Biochemist: A lone tyrosine stands out in this mostly helical site on an HPt domain-containing protein from Negativicutes. The binder is an antibody Fv.

The target, possibly one domain of the protein, is: MTVYRIQIDQELADLIPGFMENRNSDIIQLTAALQQEDYAKIMVVGHTLKGIGGGYGFPVITDLGAAIEQAAKDQDIDKAYELVAELKAYLQSVEIVYE

The starting Fv is: VH: QVQLVQSGAEVKKPGASVKVSCKGSGYTFKYHLIHWVRQAPGQRLEWIGEIFPILGDTKYNQKFKGRVTLTVDISASTAYMELSSLRSEDTAVYYCARENLFTSIPNSLDIWGQGTLVTVSS VL: DVVMTQSPLSLPVTPGEPASISCRSSQSLLNQLGNNNLNWYLQKPGQSPQLLIYGASNRASGVPDRFSGSGSGTDFTLKISRVEAEDVGVYYCMQLLHGSLTFGQGTKVEIK

The predicted pose of the binder on its target:
Amino acid sequence: MTVYRIQIDQELADLIPGFMENRNSDIIQLTAALQQEDYAKIMVVGHTLKGIGGGYGFPVITDLGAAIEQAAKDQDIDKAYELVAELKAYLQSVEIVYE
Amino acid sequence: QVQLVQSGAEVKKPGASVKVSCKGSGYTFKYHLIHWVRQAPGQRLEWIGEIFPILGDTKYNQKFKGRVTLTVDISASTAYMELSSLRSEDTAVYYCARENLFTSIPNSLDIWGQGTLVTVSS
Amino acid sequence: DVVMTQSPLSLPVTPGEPASISCRSSQSLLNQLGNNNLNWYLQKPGQSPQLLIYGASNRASGVPDRFSGSGSGTDFTLKISRVEAEDVGVYYCMQLLHGSLTFGQGTKVEIK
């Protein structure tokens, strides 16, 4: 039922499959870091997501990356779990429309 | 060691309500979704809804919206499903199940409770 | 709503022989990450369901390698290479992509 639909510039179409595959790796790294309470790793991945979300036109990824980075800085493990769960749900359900 | 333990069987009259509990142990309860699924005699599994304990977010199957309420008590590691305005066709085994959010891609319902028989009869 | 259709609905087998169960989804279960959001469950007599396969092809922890899953998009298959007596029960496919969870009708596997 709920689908996150996003419009992406047609000029980026060739880059998006690789971009999305790399997000699987980010989820895996974040999941392991959460279980170890490795805030430094959570922060680094959050920071990277913040930076690359804007470059590919994914404002939700940018916002979640920034929030994940901040949760790690605050050492708020519960908030970090919440945000990574939201990121995973977004990535699993997003529908990309090129224009 | 990871398990979900549900409350015992219930017998109810039409029009009543039932509240089934589901206690999680062996894992951090608040980080994983709890789904509720039922199975009427001889029928397929039917999804009722889900709750994400740490966020408090719920989703319901439209068929049950308005009659079902999902809640949690994080301090007790317990989820609850309340179904109101019971009818004979609500007679079923009710299961809770954990959706693993942080162990595999994609997700799955990896741990199930033992089931709670709810019988609705006059 | 996503409709999940299994075949056959009843599958009598002789121990030691293979079994194959088909599941078709009315909508693609492949997400943008390249994952198929299709699970297989076994409900043994008198028990709750247990996870066998997630992501169409990944065996859950403790599941014997005689169970395998395949398929992508809308068409999926569960195979049991050599059925054992403990494999009897009802097998369900389930989708978890489209905002809800939907189960197939079930396939009852029994010893003939």

Structural biologist: That tyrosine is Y81. Target residues take no prefix, while H: and L: mark the heavy and light chains, each numbered sequentially. Every structure and effect here comes from a computed assessment of the interface, not a measurement.

Biochemist: What does L:L97Q do in CDR-L3?

Structural biologist: Predicted affinity is about the same, so the starting design remains the incumbent, our best so far. The leucine only grazes Q92 and the glutamine only grazes M1, suggesting that neither contributes much.

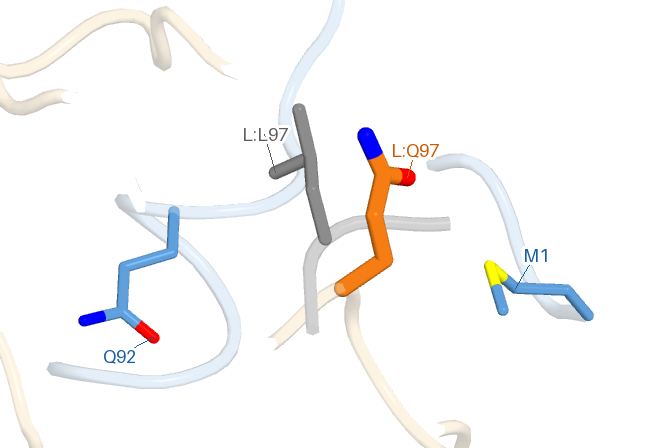
L:L97Q is shown near M1 and Q92, with the old side chain gray, the new one orange and target residues blue. Only one of the repeated predictions is pictured each time, with dashes for its possible hydrogen bonds; the text follows the consensus of the predictions, so the two can differ.

Biochemist: How about combining H:Y31L, H:L101Y, H:F102N and L:L33M?

Structural biologist: The predicted effect is strongly negative. In the incumbent, H:Y31 lies against D78 and Y81, the H:L101 backbone bonds to K88, and H:F102 and L:L33 each occupy a partly hydrophobic patch. The mutant cannot be placed reliably, and no single mutation can take the blame.

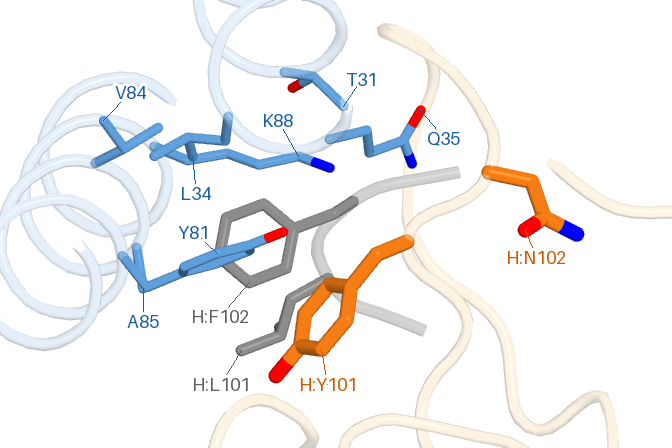
H:F102N and H:L101Y are overlaid on the incumbent's pose beside T31, L34, Y81 and K88.

Biochemist: And H:S104D, in CDR-H3?

Structural biologist: The predicted effect is neutral, and serine stays. Its backbone hydrogen-bonds to K88, whereas aspartate finds no lasting partner despite its negative charge. Elsewhere, L:Q32 gains contact with M20.

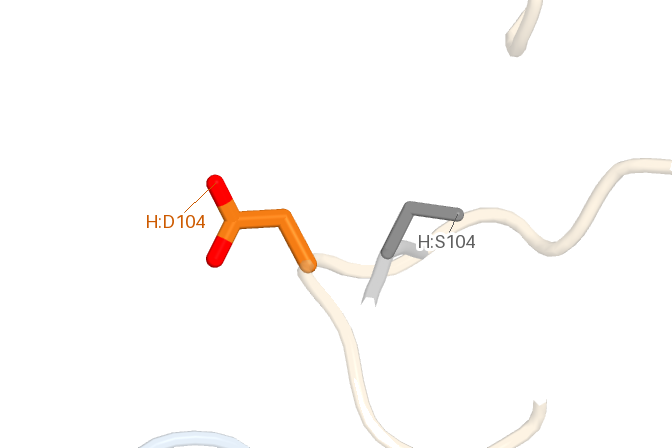
H:S104D is shown with no target residue near enough to draw.

Biochemist: What happens with L:L33F in CDR-L1?

Structural biologist: Predicted affinity is far lower, so leucine is kept. It nestles among M20, N24, L91 and Q92, with a backbone hydrogen bond to N24. The mutant has no dependable binding geometry, perhaps because a rigid ring fits poorly where a smaller, branched side chain sits.

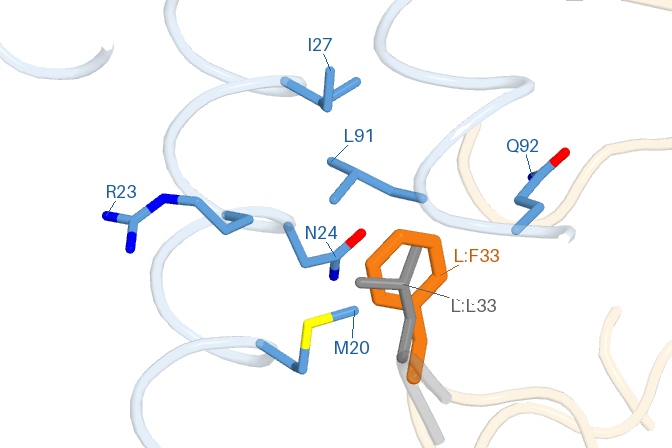
L:L33F is shown among M20, R23, N24, I27, L91 and Q92.

Biochemist: What about H:F102W in CDR-H3?

Structural biologist: Predicted affinity is higher, making this mutant the incumbent. Like phenylalanine, tryptophan rests against T31, L34, Y81, V84 and A85, and its backbone bonds to Q35. The larger ring plausibly fills this mostly nonpolar patch better. A hydrogen bond also appears between L:N35 and N24.

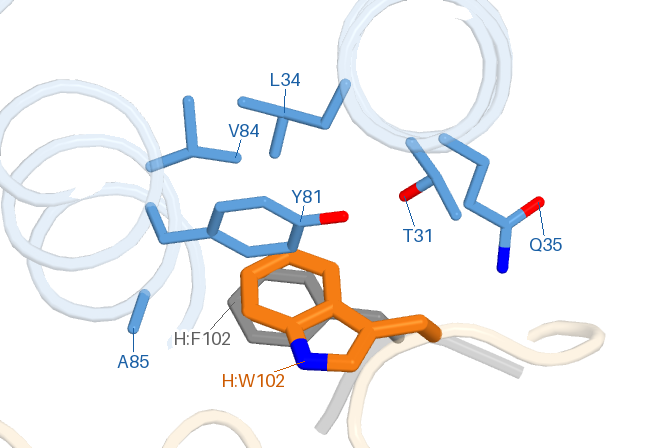
H:F102W is shown with T31, L34, Q35, Y81, V84 and A85.

Biochemist: How does H:L55K fare in CDR-H2?

Structural biologist: Its predicted effect is positive, and it joins H:F102W in the incumbent. Lysine keeps leucine's contact with E82 and adds a salt bridge to E86. A positive charge seems to suit this acidic stretch of helix.

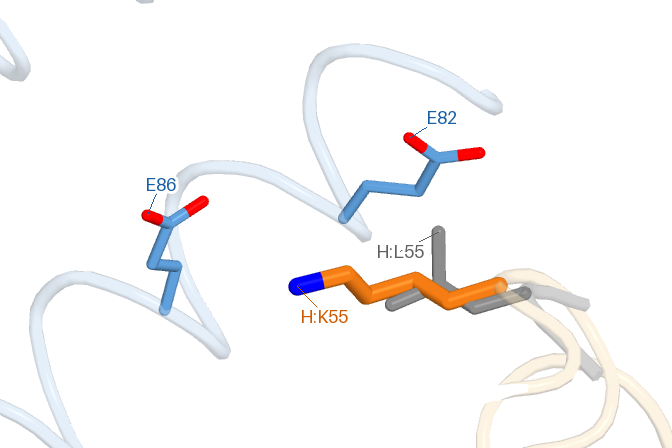
H:L55K is shown beside E82 and E86.

Biochemist: And H:L101Q, back in CDR-H3?

Structural biologist: Predicted affinity hardly moves, so leucine remains. Both residues hydrogen-bond to K88 through the backbone, which probably explains why a polar side chain can replace a greasy one.

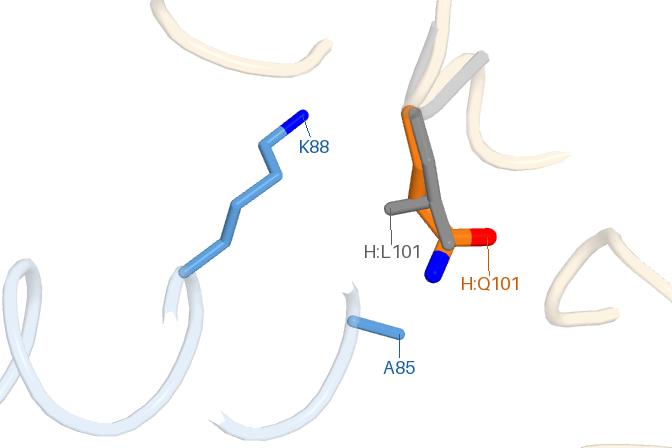
H:L101Q is shown near A85 and K88.

Biochemist: What does H:Y31N do in CDR-H1?

Structural biologist: It makes predicted affinity much lower, and the incumbent stands. Tyrosine lies against D78 and Y81 and hydrogen-bonds to D78. Asparagine retains only the Y81 contact, apparently being too short to span both residues.

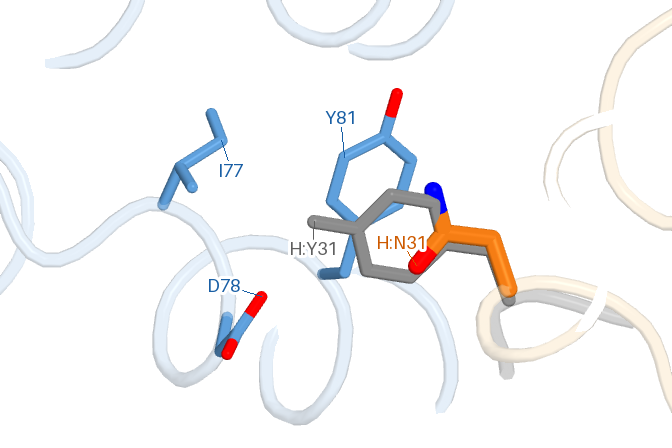
H:Y31N is shown with I77, D78 and Y81.

Biochemist: What comes of H:I54L, H:P106V, L:Q32E and L:N37F together?

Structural biologist: The predicted effect is positive, and all four enter the incumbent. In CDR-H2, H:L54 reaches D78, Y81 and E82, where the previous incumbent's isoleucine meets only D78. In CDR-L1, L:E32 trades M20 and V94 for E95, stays against I96 and adds a hydrogen bond to that strand residue's backbone. L:F37 settles against Q92, where asparagine has no stable contact. Neither H:P106 nor H:V106 engages the target consistently.

Elsewhere, L:L97 now leans on Q92 and the L:L96 backbone bonds to it, H:I105 shifts from I27 to N24, and H:K55 loses its salt bridge. The gain cannot be assigned to any one mutation.

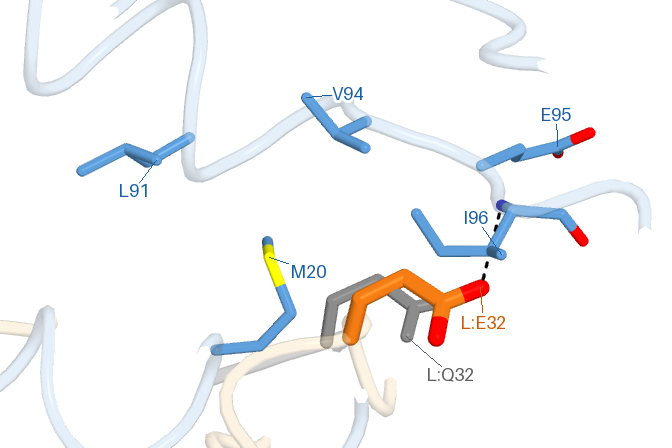
L:Q32E is shown with M20, L91, V94, E95 and I96.

Biochemist: How does H:Y31M compare with that incumbent?

Structural biologist: Predicted affinity is lower, so tyrosine stays. Methionine still touches D78 and Y81 but lacks the hydrogen bond, and L:L96 and L:L97 lose hold of Q92. A flexible chain may be an imperfect substitute for a flat ring, or the hydroxyl may matter.

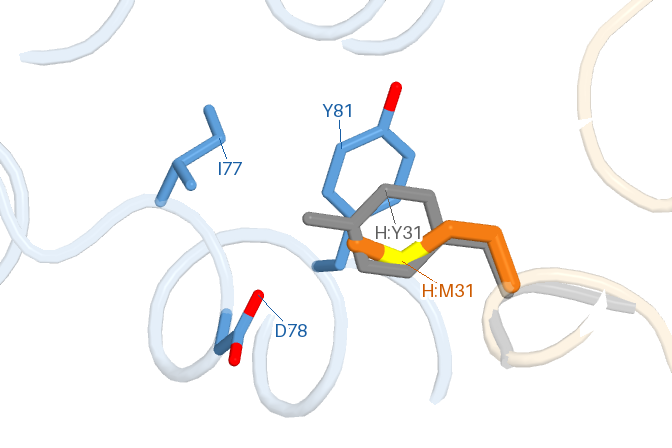
H:Y31M is shown beside I77, D78 and Y81.

Biochemist: And the mutant with H:Y31L, H:L101Y, H:I105Q and L:L97N?

Structural biologist: There is a large negative predicted effect, and none is kept. The incumbent sets H:I105 against N24 and I28, and L:L97 against Q92. Both turn polar, while H:Y31 loses its ring and H:L101 gains one near K88. With no trustworthy pose and several mutations at once, the cause remains open.

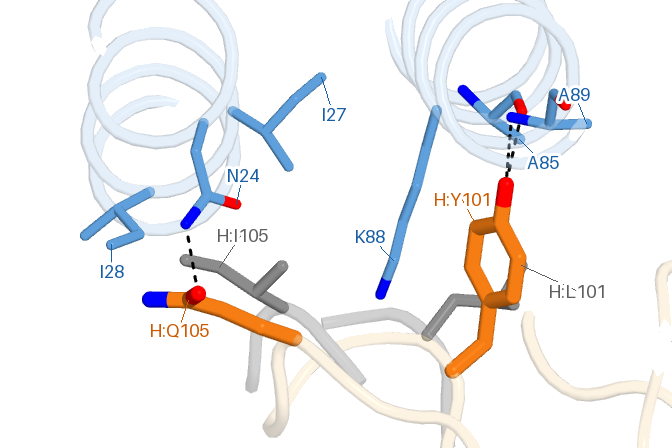
H:L101Y and H:I105Q are shown with N24, I27, I28, A85, K88 and A89.

Biochemist: What about H:Y31G alone?

Structural biologist: Predicted affinity is far lower, leaving the incumbent in place. Glycine removes the whole side chain that meets D78 and Y81, and may also loosen the loop. No convincing arrangement of the complex emerges.

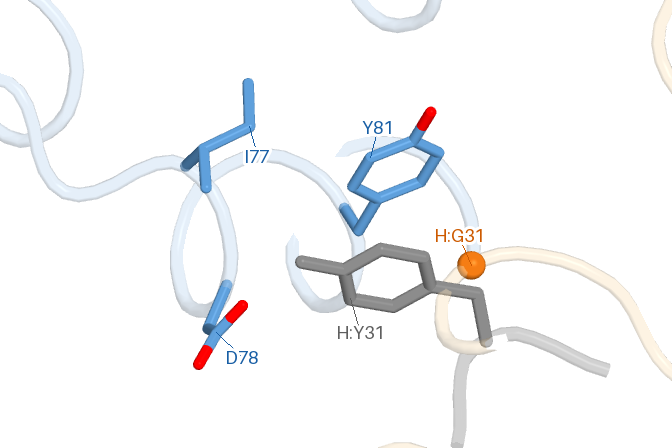
H:Y31G is shown near I77, D78 and Y81.

Biochemist: And H:Y31F?

Structural biologist: Predicted affinity is essentially unchanged, and tyrosine is retained. Phenylalanine keeps the packing against D78 and Y81 without the hydrogen bond, while H:I105 regains I27. Set beside asparagine, methionine and glycine, this suggests that the aromatic ring matters more than the hydroxyl.

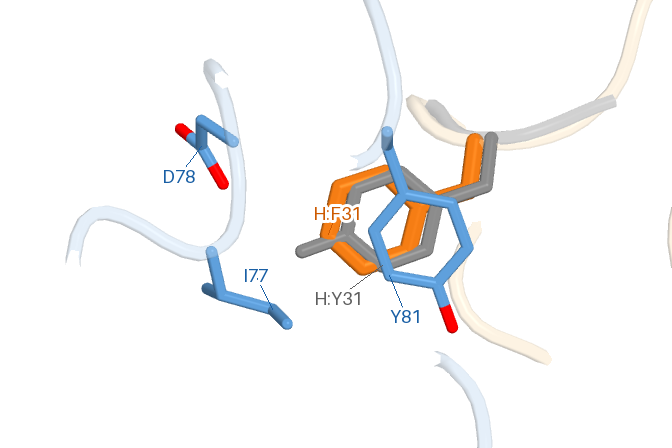
H:Y31F is shown alongside I77, D78 and Y81.

Biochemist: What does L:F37S do in CDR-L1?

Structural biologist: Its predicted effect is neutral, so phenylalanine stays. Serine gives up the Q92 contact, L:N31 loses its bond to the Q92 backbone, and L:L33 no longer packs against R23 and N24. However, H:N107 and the H:I105 backbone gain hydrogen bonds to Q92, and H:I105 reaches I27. These shifts may offset each other.

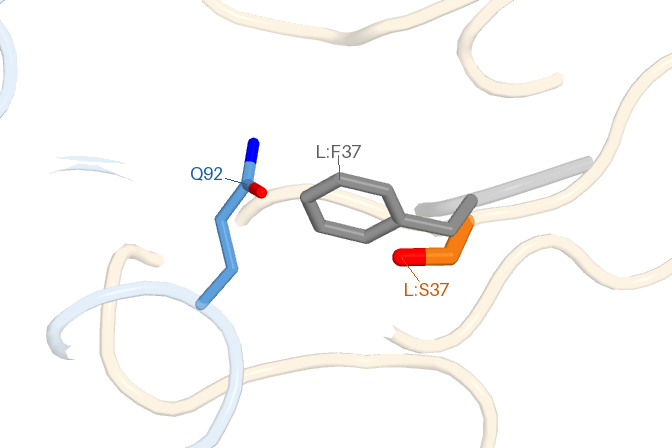
L:F37S is shown next to Q92.

Biochemist: How about H:K55T in CDR-H2?

Structural biologist: Predicted affinity stays level, and lysine remains. Both side chains touch E82. The E86 salt bridge is already absent in this incumbent, which may be why the charge is now dispensable.

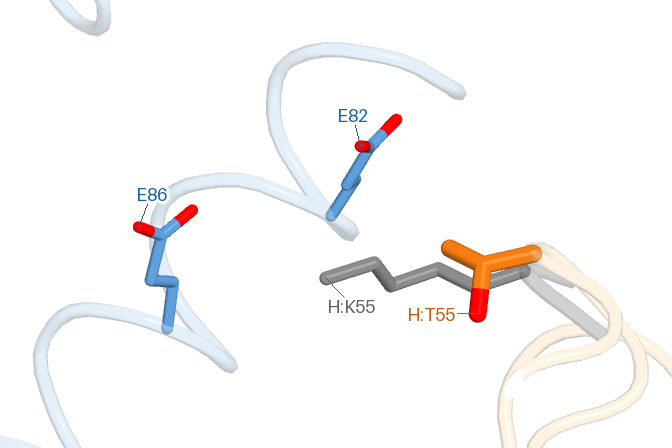
H:K55T is shown with E82 and E86.

Biochemist: What happens with H:N107Y, L:N31Q, L:L33R and L:H98I combined?

Structural biologist: The predicted effect is sharply negative, and the incumbent holds. There, H:N107 hydrogen-bonds to K88, L:N31 bonds to the Q92 backbone, L:H98 touches M1, and L:L33 sits among M20, R23, N24 and L91. Arginine could be awkward in that partly greasy spot beside R23, but the mutant's placement is uncertain and the mutations cannot be separated.

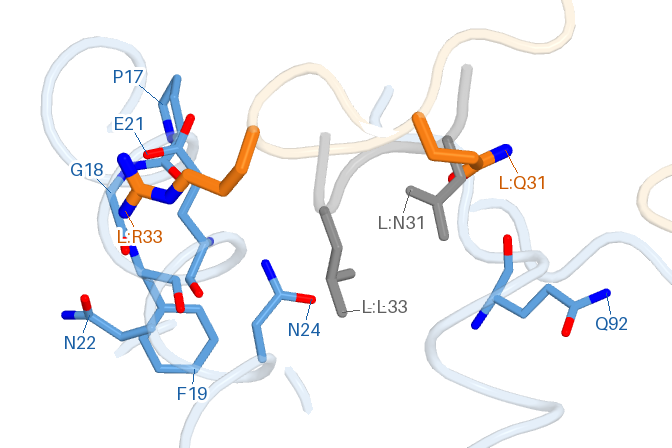
L:L33R and L:N31Q are overlaid on the incumbent's pose near F19, E21, N22, N24 and Q92.

Biochemist: Which design comes out best overall?

Structural biologist: The one carrying H:I54L, H:L55K, H:F102W, H:P106V, L:Q32E and L:N37F. Its predicted affinity is far higher than the starting design's, and its interface is modelled with confidence.

Its sequence is: VH: QVQLVQSGAEVKKPGASVKVSCKGSGYTFKYHLIHWVRQAPGQRLEWIGEIFPLKGDTKYNQKFKGRVTLTVDISASTAYMELSSLRSEDTAVYYCARENLWTSIVNSLDIWGQGTLVTVSS VL: DVVMTQSPLSLPVTPGEPASISCRSSQSLLNELGNNFLNWYLQKPGQSPQLLIYGASNRASGVPDRFSGSGSGTDFTLKISRVEAEDVGVYYCMQLLHGSLTFGQGTKVEIK

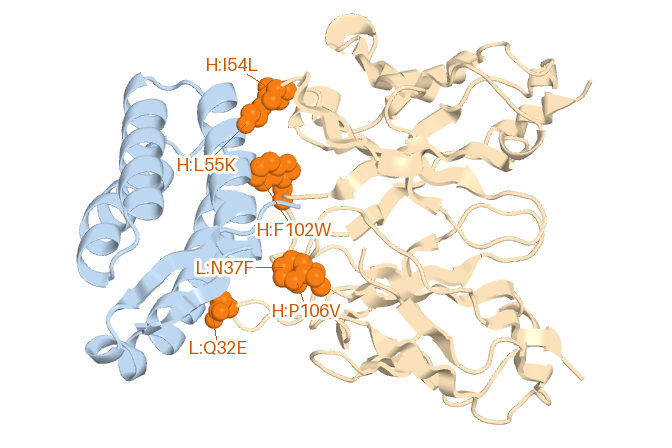
The final complex is shown with the target pale blue, the binder pale orange and side chains that differ from the start as orange spheres.

Biochemist: So what does this target want from a binder?

Structural biologist: The predictions favor aromatic rings around Y81: tryptophan at H:102, against the patch that includes L34, V84 and A85, and tyrosine or phenylalanine at H:31, beside D78. They also favor leucine at L:33, against M20 and L91. CDR-H3 holds K88 largely through backbone hydrogen bonds, and tolerates glutamine at H:101 or aspartate at H:104.

H:L54, H:V106, L:E32 and L:F37 are favored as a set, although serine does about as well at L:37. Lysine at H:55 seems useful when it reaches E86. The predictions argue against small or flexible replacements for the H:31 ring and against phenylalanine at L:33, and they suggest caution with any combination that disturbs H:31, H:102 or L:33.